# Swaps at the interface of a nanobody and an SprT-like protein

The target is an SprT-like domain-containing protein from Gammaproteobacteria.

Target sequence: MDSTDAIAALMSWAVMLSHYPSPTHLPVIEYAPHRFFVEHACGGKKCGAIGWYDNQGTIYIDERLKSQDTVSTRGLIVHEMVHYLQDLSGKFDPTGCRDSRLREQEAYAIQREFIARAAGQAAFLTVMFRDC

Starting nanobody, numbered sequentially along the chain: QVQLQESGGGLVQAGGSLRLSCVASGRTVSDLLTVWFRQAPGKERKFVAAIFGDRTKYAESVKGRFTISRDNAKNTVHLQMNSLKPEDTAVYYCHSLDFSSGESYWGKGTQVTVSS

All structures and binding outcomes here are predictions computed by a model, not experimental measurements.

## The CDR loops and the surface around target Met16

The first mutant combines Val35→Gln in CDR1 with Arg55→Trp in CDR2 and is expected to reduce affinity relative to the starting nanobody. Val35 only grazes target Ser12, whereas Arg55 lies against target Met16, hydrogen-bonds to its backbone and forms a salt bridge with target Glu113. Tryptophan cannot keep that charge pair, a plausible cost, although the mutant has no reliable modelled structure.

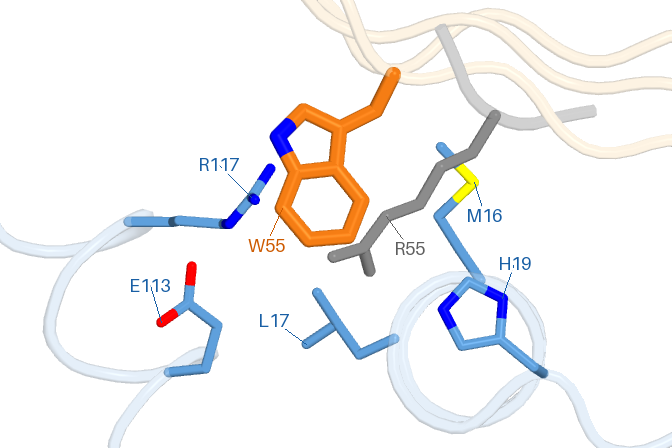
Arg55→Trp near target Met16, Glu113 and Arg117, with the old side chain gray, the new one orange and target residues blue. Each close-up shows one of several predicted models, with close polar atoms joined by dashes; the text goes by what most predictions agree on, which may be fewer bonds.

With Val35→Ala, Lys57→Leu and Phe99→Thr, computed binding goes down. Lys57 in CDR2 hydrogen-bonds to the target's loop backbone at Ser18 and Tyr20, and Phe99 in CDR3 rests on target Trp13, Phe114, Arg117 and Ala118. The new contacts are uncertain, but a leucine side chain cannot donate those hydrogen bonds.

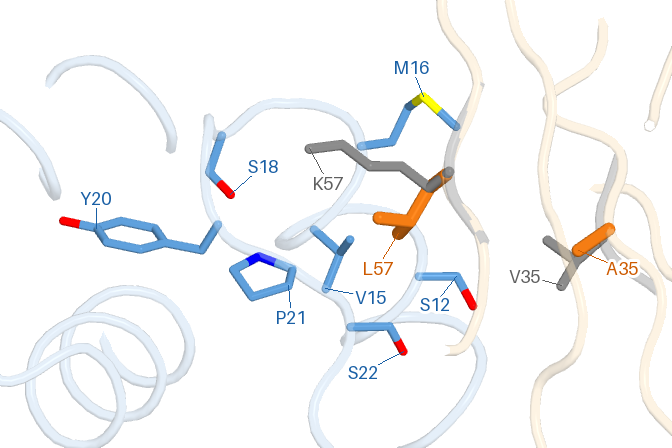
Lys57→Leu and Val35→Ala, laid onto the earlier pose, near target Ser12, Ser18 and Tyr20.

The mutant carrying Leu33→Ser, Ala50→Met and Phe99→Tyr is less likely to bind, by the model. Leu33 in CDR1 covers target Ser12, Trp13 and Met16, while Ala50 in CDR2 just reaches that methionine. Serine may leave this largely hydrophobic helix face uncovered, or the larger residues may crowd it; no dependable pose settles the question.

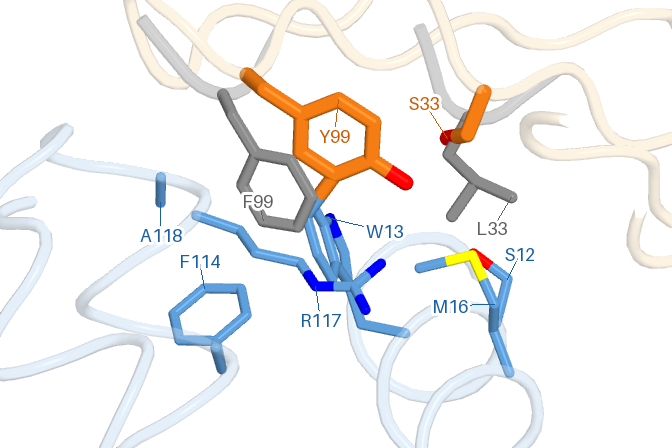
Phe99→Tyr and Leu33→Ser beside target Trp13, Met16 and Phe114.

Pairing Phe52→Tyr with Lys57→Ile in CDR2 is expected to reduce affinity, so the starting nanobody remains the current lead. Phe52 sits against target Trp13, Met16 and Arg117. The model cannot place the mutant with confidence, but tyrosine preserves the ring while isoleucine removes the lysine's amino group, making position 57 the likelier cause.

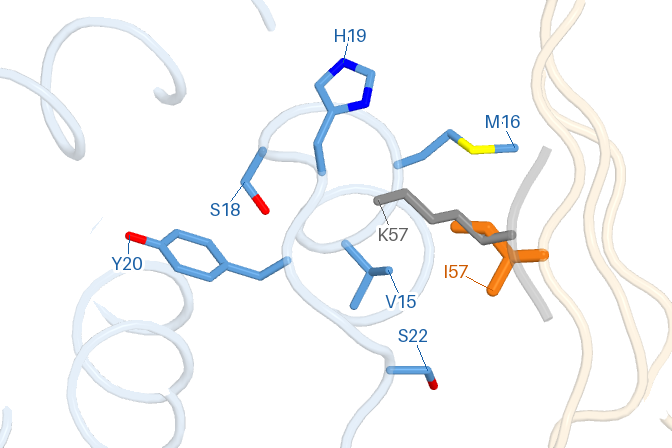
Lys57→Ile near target Val15, Met16, Ser18 and Tyr20.

When Phe52→Tyr comes with Phe99→Ala, computed binding goes up, and this mutant becomes the current lead. Tyr52 keeps the ring's contacts and adds a hydrogen bond to target Arg117. Ala99 gives up contact with that arginine but still meets target Trp13, Phe114 and Ala118, and binder Ser100 now reaches Ala118 too. The new hydroxyl, a closer fit of CDR3, or both may be responsible.

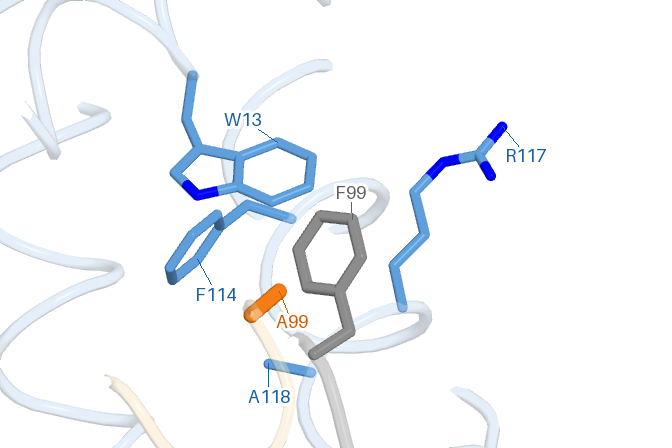
Phe99→Ala against target Trp13, Phe114, Arg117 and Ala118.

## The target's Trp13 patch and adjoining loop

Leu33→Glu with Ser100→Ala makes the nanobody far less likely to bind, by the model, than the current lead. No trustworthy pose emerges. Ser100 touches only target Ala118, whereas position 33 faces target Trp13 and Met16, where burying a carboxylate would probably be costly.

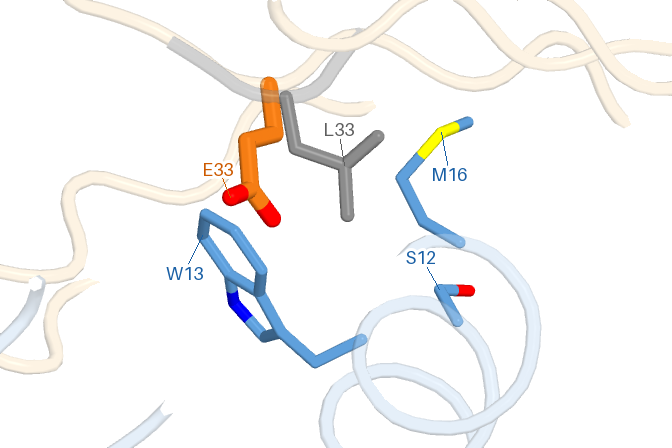
Leu33→Glu, overlaid on the earlier pose, with target Ser12, Trp13 and Met16.

Lys57→Leu together with Gly102→Gln is expected to reduce affinity sharply. In the current lead, Lys57 hydrogen-bonds to the backbone of target Val15, Ser18 and Tyr20, while Gly102 in CDR3 merely brushes target Arg74. Backbone carbonyls exposed at the end of a helix suit a positive amino group, so its removal is the likelier explanation, though the mutant's arrangement is unresolved.

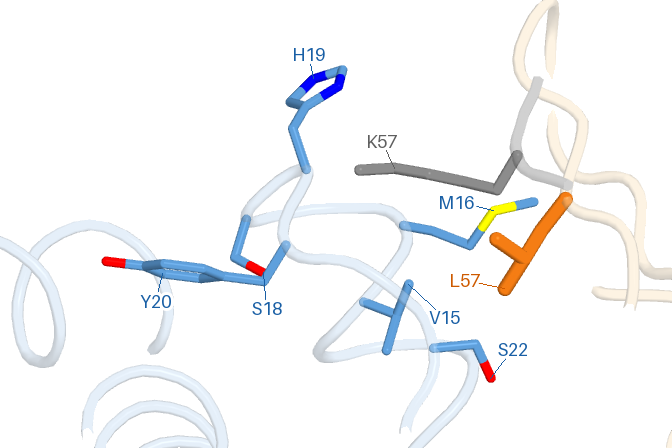
Lys57→Leu beside target Val15, Ser18 and Tyr20.

For Leu33→Trp with Ala99→Met, computed binding drops steeply. Both original side chains lean on target Trp13, and both replacements are bigger. Crowding around that ring is a reasonable inference, but there is no reliable structure to confirm it.

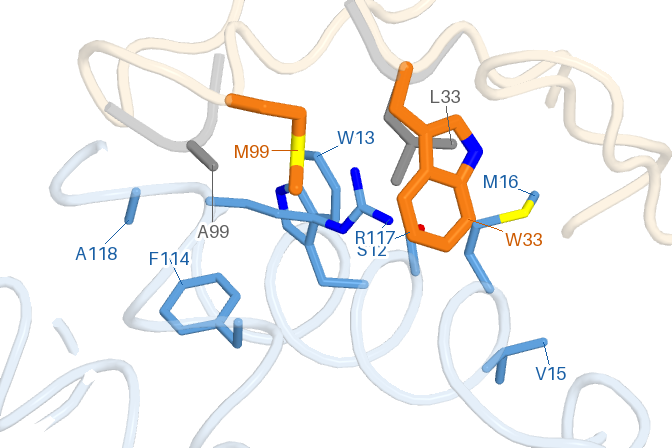
Ala99→Met and Leu33→Trp, laid onto the earlier pose, around target Trp13, Met16 and Phe114.

The next mutant carries Asp31→Glu, Tyr52→Asp and Ala99→Phe, and the model rates it less likely to bind. Its placement is uncertain. Asp31 in CDR1 has no lasting target contact, and phenylalanine at 99 fits in the starting nanobody. Suspicion therefore falls mostly on Asp52, which offers target Trp13 and Met16 a short, charged group in place of a ring.

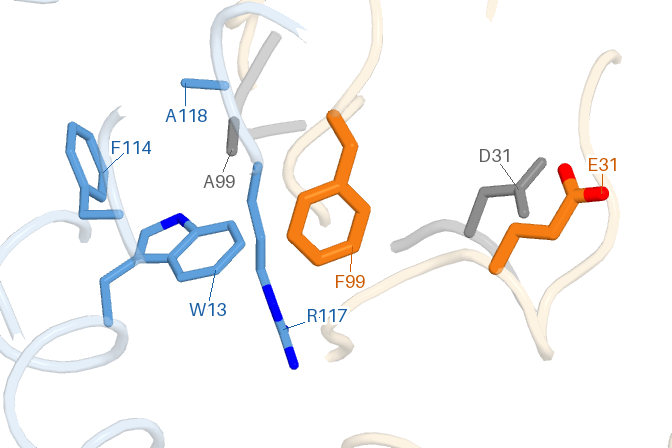
Ala99→Phe and Asp31→Glu, shown with target Trp13, Phe114, Arg117 and Ala118.

Together, Leu33→Ile, Ala99→Met and Gly102→Tyr are expected to reduce affinity. Ile33 loses target Ser12, and Met99 trades target Ala118 for Arg117. Tyr102 reaches target Met1, Ala6 and Leu10 and hydrogen-bonds to target Asp69 and Arg74. Elsewhere, the salt bridge from binder Arg45 to target Asp5 disappears, and binder Leu97 and Ser100 part from target Ala9 and Ala118, respectively. The tyrosine's new contacts apparently fail to offset these losses.

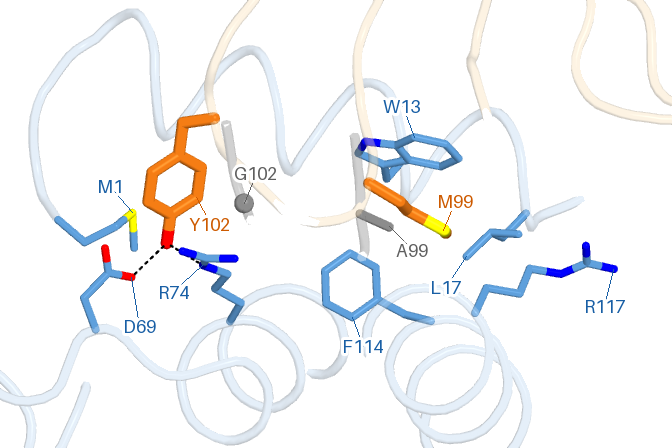
Ala99→Met and Gly102→Tyr among target Met1, Trp13, Asp69, Arg74 and Phe114.

Lys57→Leu paired with Ser100→Asp sends computed binding far down. The model finds no convincing pose. The lysine's bonds to the target backbone are again forfeited, and a new charge beside nonpolar target Ala118 may add to the penalty.

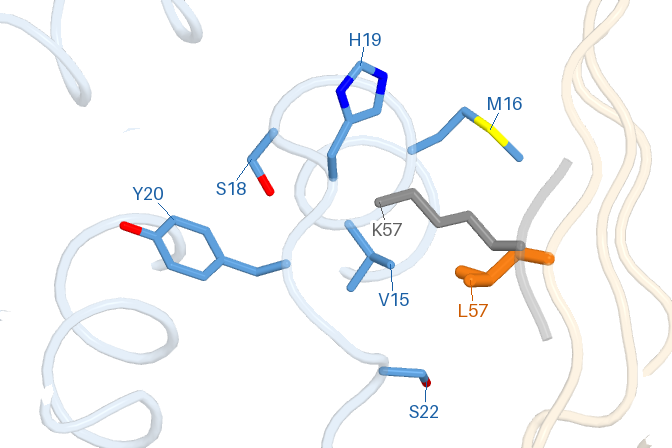
Lys57→Leu with target Val15, Met16, Ser18 and Tyr20.

With Arg55→Met, Lys57→Leu and Gly102→Arg, the nanobody is much less likely to bind, by the model, and the current lead stands. Its new contacts cannot be assigned, but methionine and leucine can supply neither the salt bridge to target Glu113 nor the hydrogen bonds to the target backbone. Arg102 could also be repelled by target Arg74.

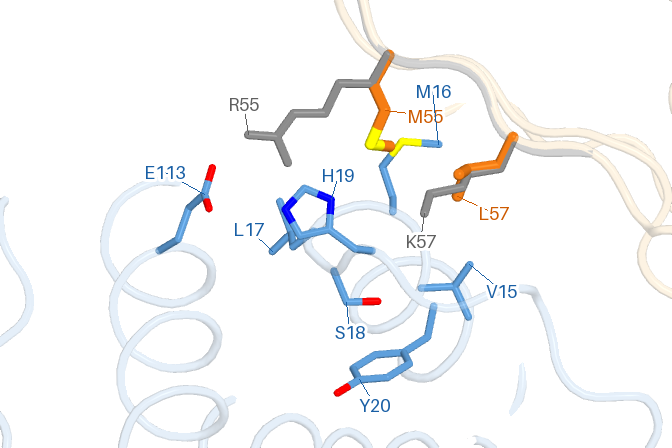
Lys57→Leu and Arg55→Met, overlaid on the earlier pose, near target Met16, Ser18, Tyr20 and Glu113.

## CDR3, position 52 and the target helices

Ala99→Pro with Ser104→Gly is expected to enhance affinity, and both swaps pass into the current lead. Pro99 keeps target Trp13 and Ala118 and exchanges Phe114 for Arg117, while binder Ser100 slips mostly off Ala118. Position 104 makes no stable target contact before or after. The contacts do not explain the gain, which may reflect a change in the loop's preferred shape.

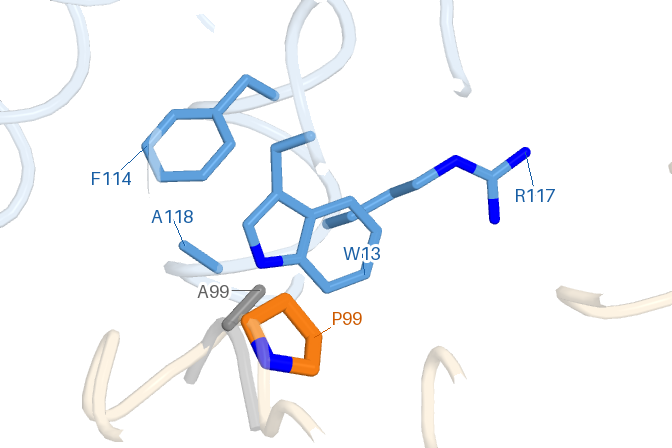
Ala99→Pro next to target Trp13, Phe114, Arg117 and Ala118.

After Leu97→Ala, Pro99→Ala and Ser100→Ala, computed binding goes up, making this mutant the current lead. Ala97 retains target Ala9 and Trp13, Ala99 returns from target Arg117 to Phe114, and the Ala100 backbone hydrogen-bonds to target Arg74. Binder His95 and Trp106 gain hydrogen bonds to target Ser12 and Asp5, respectively. Framework Glu44 meets target Thr24, while Lys57 loses its packing against target Met16. A slimmer CDR3 may let the nanobody settle more favorably, though no single swap can be credited.

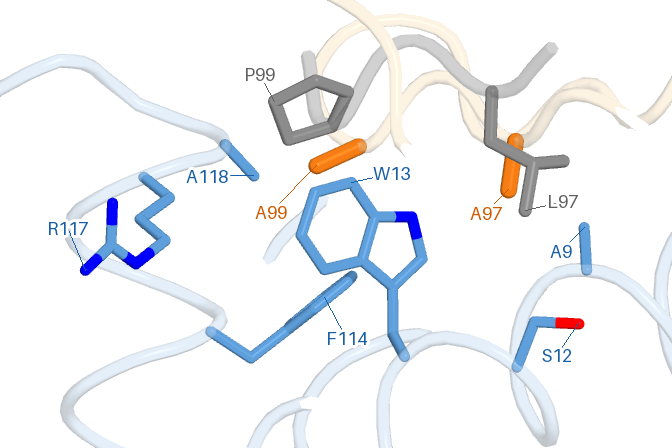
Pro99→Ala and Leu97→Ala facing target Ala9, Trp13, Phe114 and Ala118.

Tyr52→Phe with Ala97→Val is expected to reduce affinity, and neither swap is kept. Phe52 preserves the ring's packing but lacks the hydrogen bond to target Arg117. Val97 touches the same residues as alanine, yet binder His95 loses its bond to target Ser12 and Glu44 leaves target Thr24. New contacts from Arg55 and Lys57 to target Met16, and from the Ala99 backbone to target Arg74, seem not to compensate. Either the missing hydroxyl or the added bulk could be the cause.

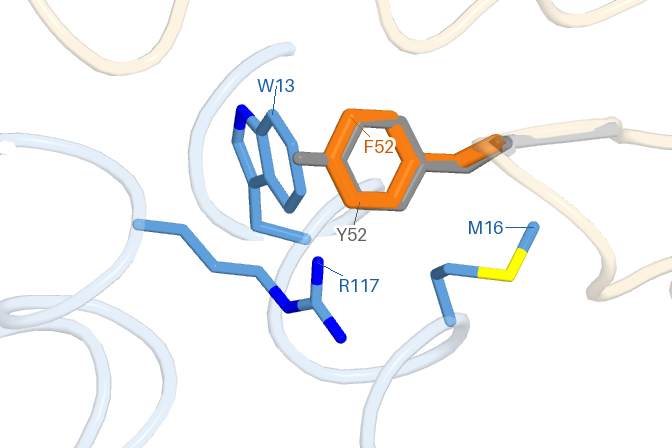
Tyr52→Phe against target Trp13, Met16 and Arg117.

## The whole interface

The best design overall carries Phe52→Tyr, Leu97→Ala, Phe99→Ala, Ser100→Ala and Ser104→Gly. By the model, it is far more likely to bind than the starting nanobody, and its interface is predicted with confidence.

Final sequence: QVQLQESGGGLVQAGGSLRLSCVASGRTVSDLLTVWFRQAPGKERKFVAAIYGDRTKYAESVKGRFTISRDNAKNTVHLQMNSLKPEDTAVYYCHSADAASGEGYWGKGTQVTVSS

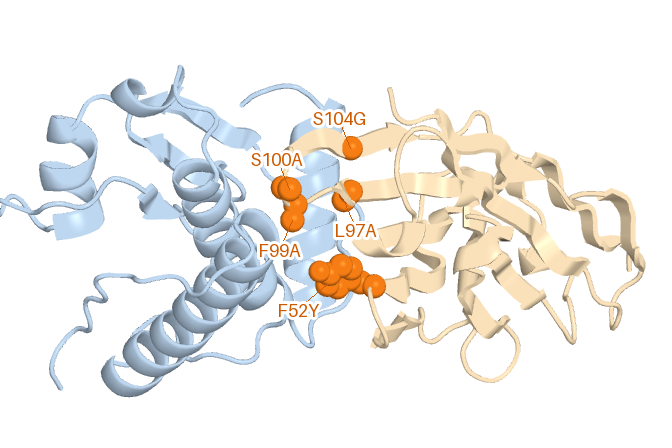
The final complex, with the target pale blue, the binder pale orange and side chains that differ from the start as orange spheres.

Because every mutant combines swaps, the preferences of single positions are inferences. The predictions favor a hydrophobic center over target Trp13 and Met16, formed by leucine at binder position 33 and an aromatic ring at 52, preferably a tyrosine that can bond to target Arg117. Beside it they favor two positive side chains, Lys57 for the target backbone at Val15, Ser18 and Tyr20, and Arg55 for target Glu113. In CDR3 they favor compact residues at 97, 99 and 100, accompanied by hydrogen bonds from His95, the backbone at 100 and framework Trp106 to target Ser12, Arg74 and Asp5, respectively.

The predictions disfavor every mutant with a hydrophobic replacement at 55 or 57, as well as those with a polar, charged, bulkier or β-branched residue at 33 or an aspartate at 52. No mutant that enlarges Gly102 improves computed binding, even when the new side chain reaches more of the target.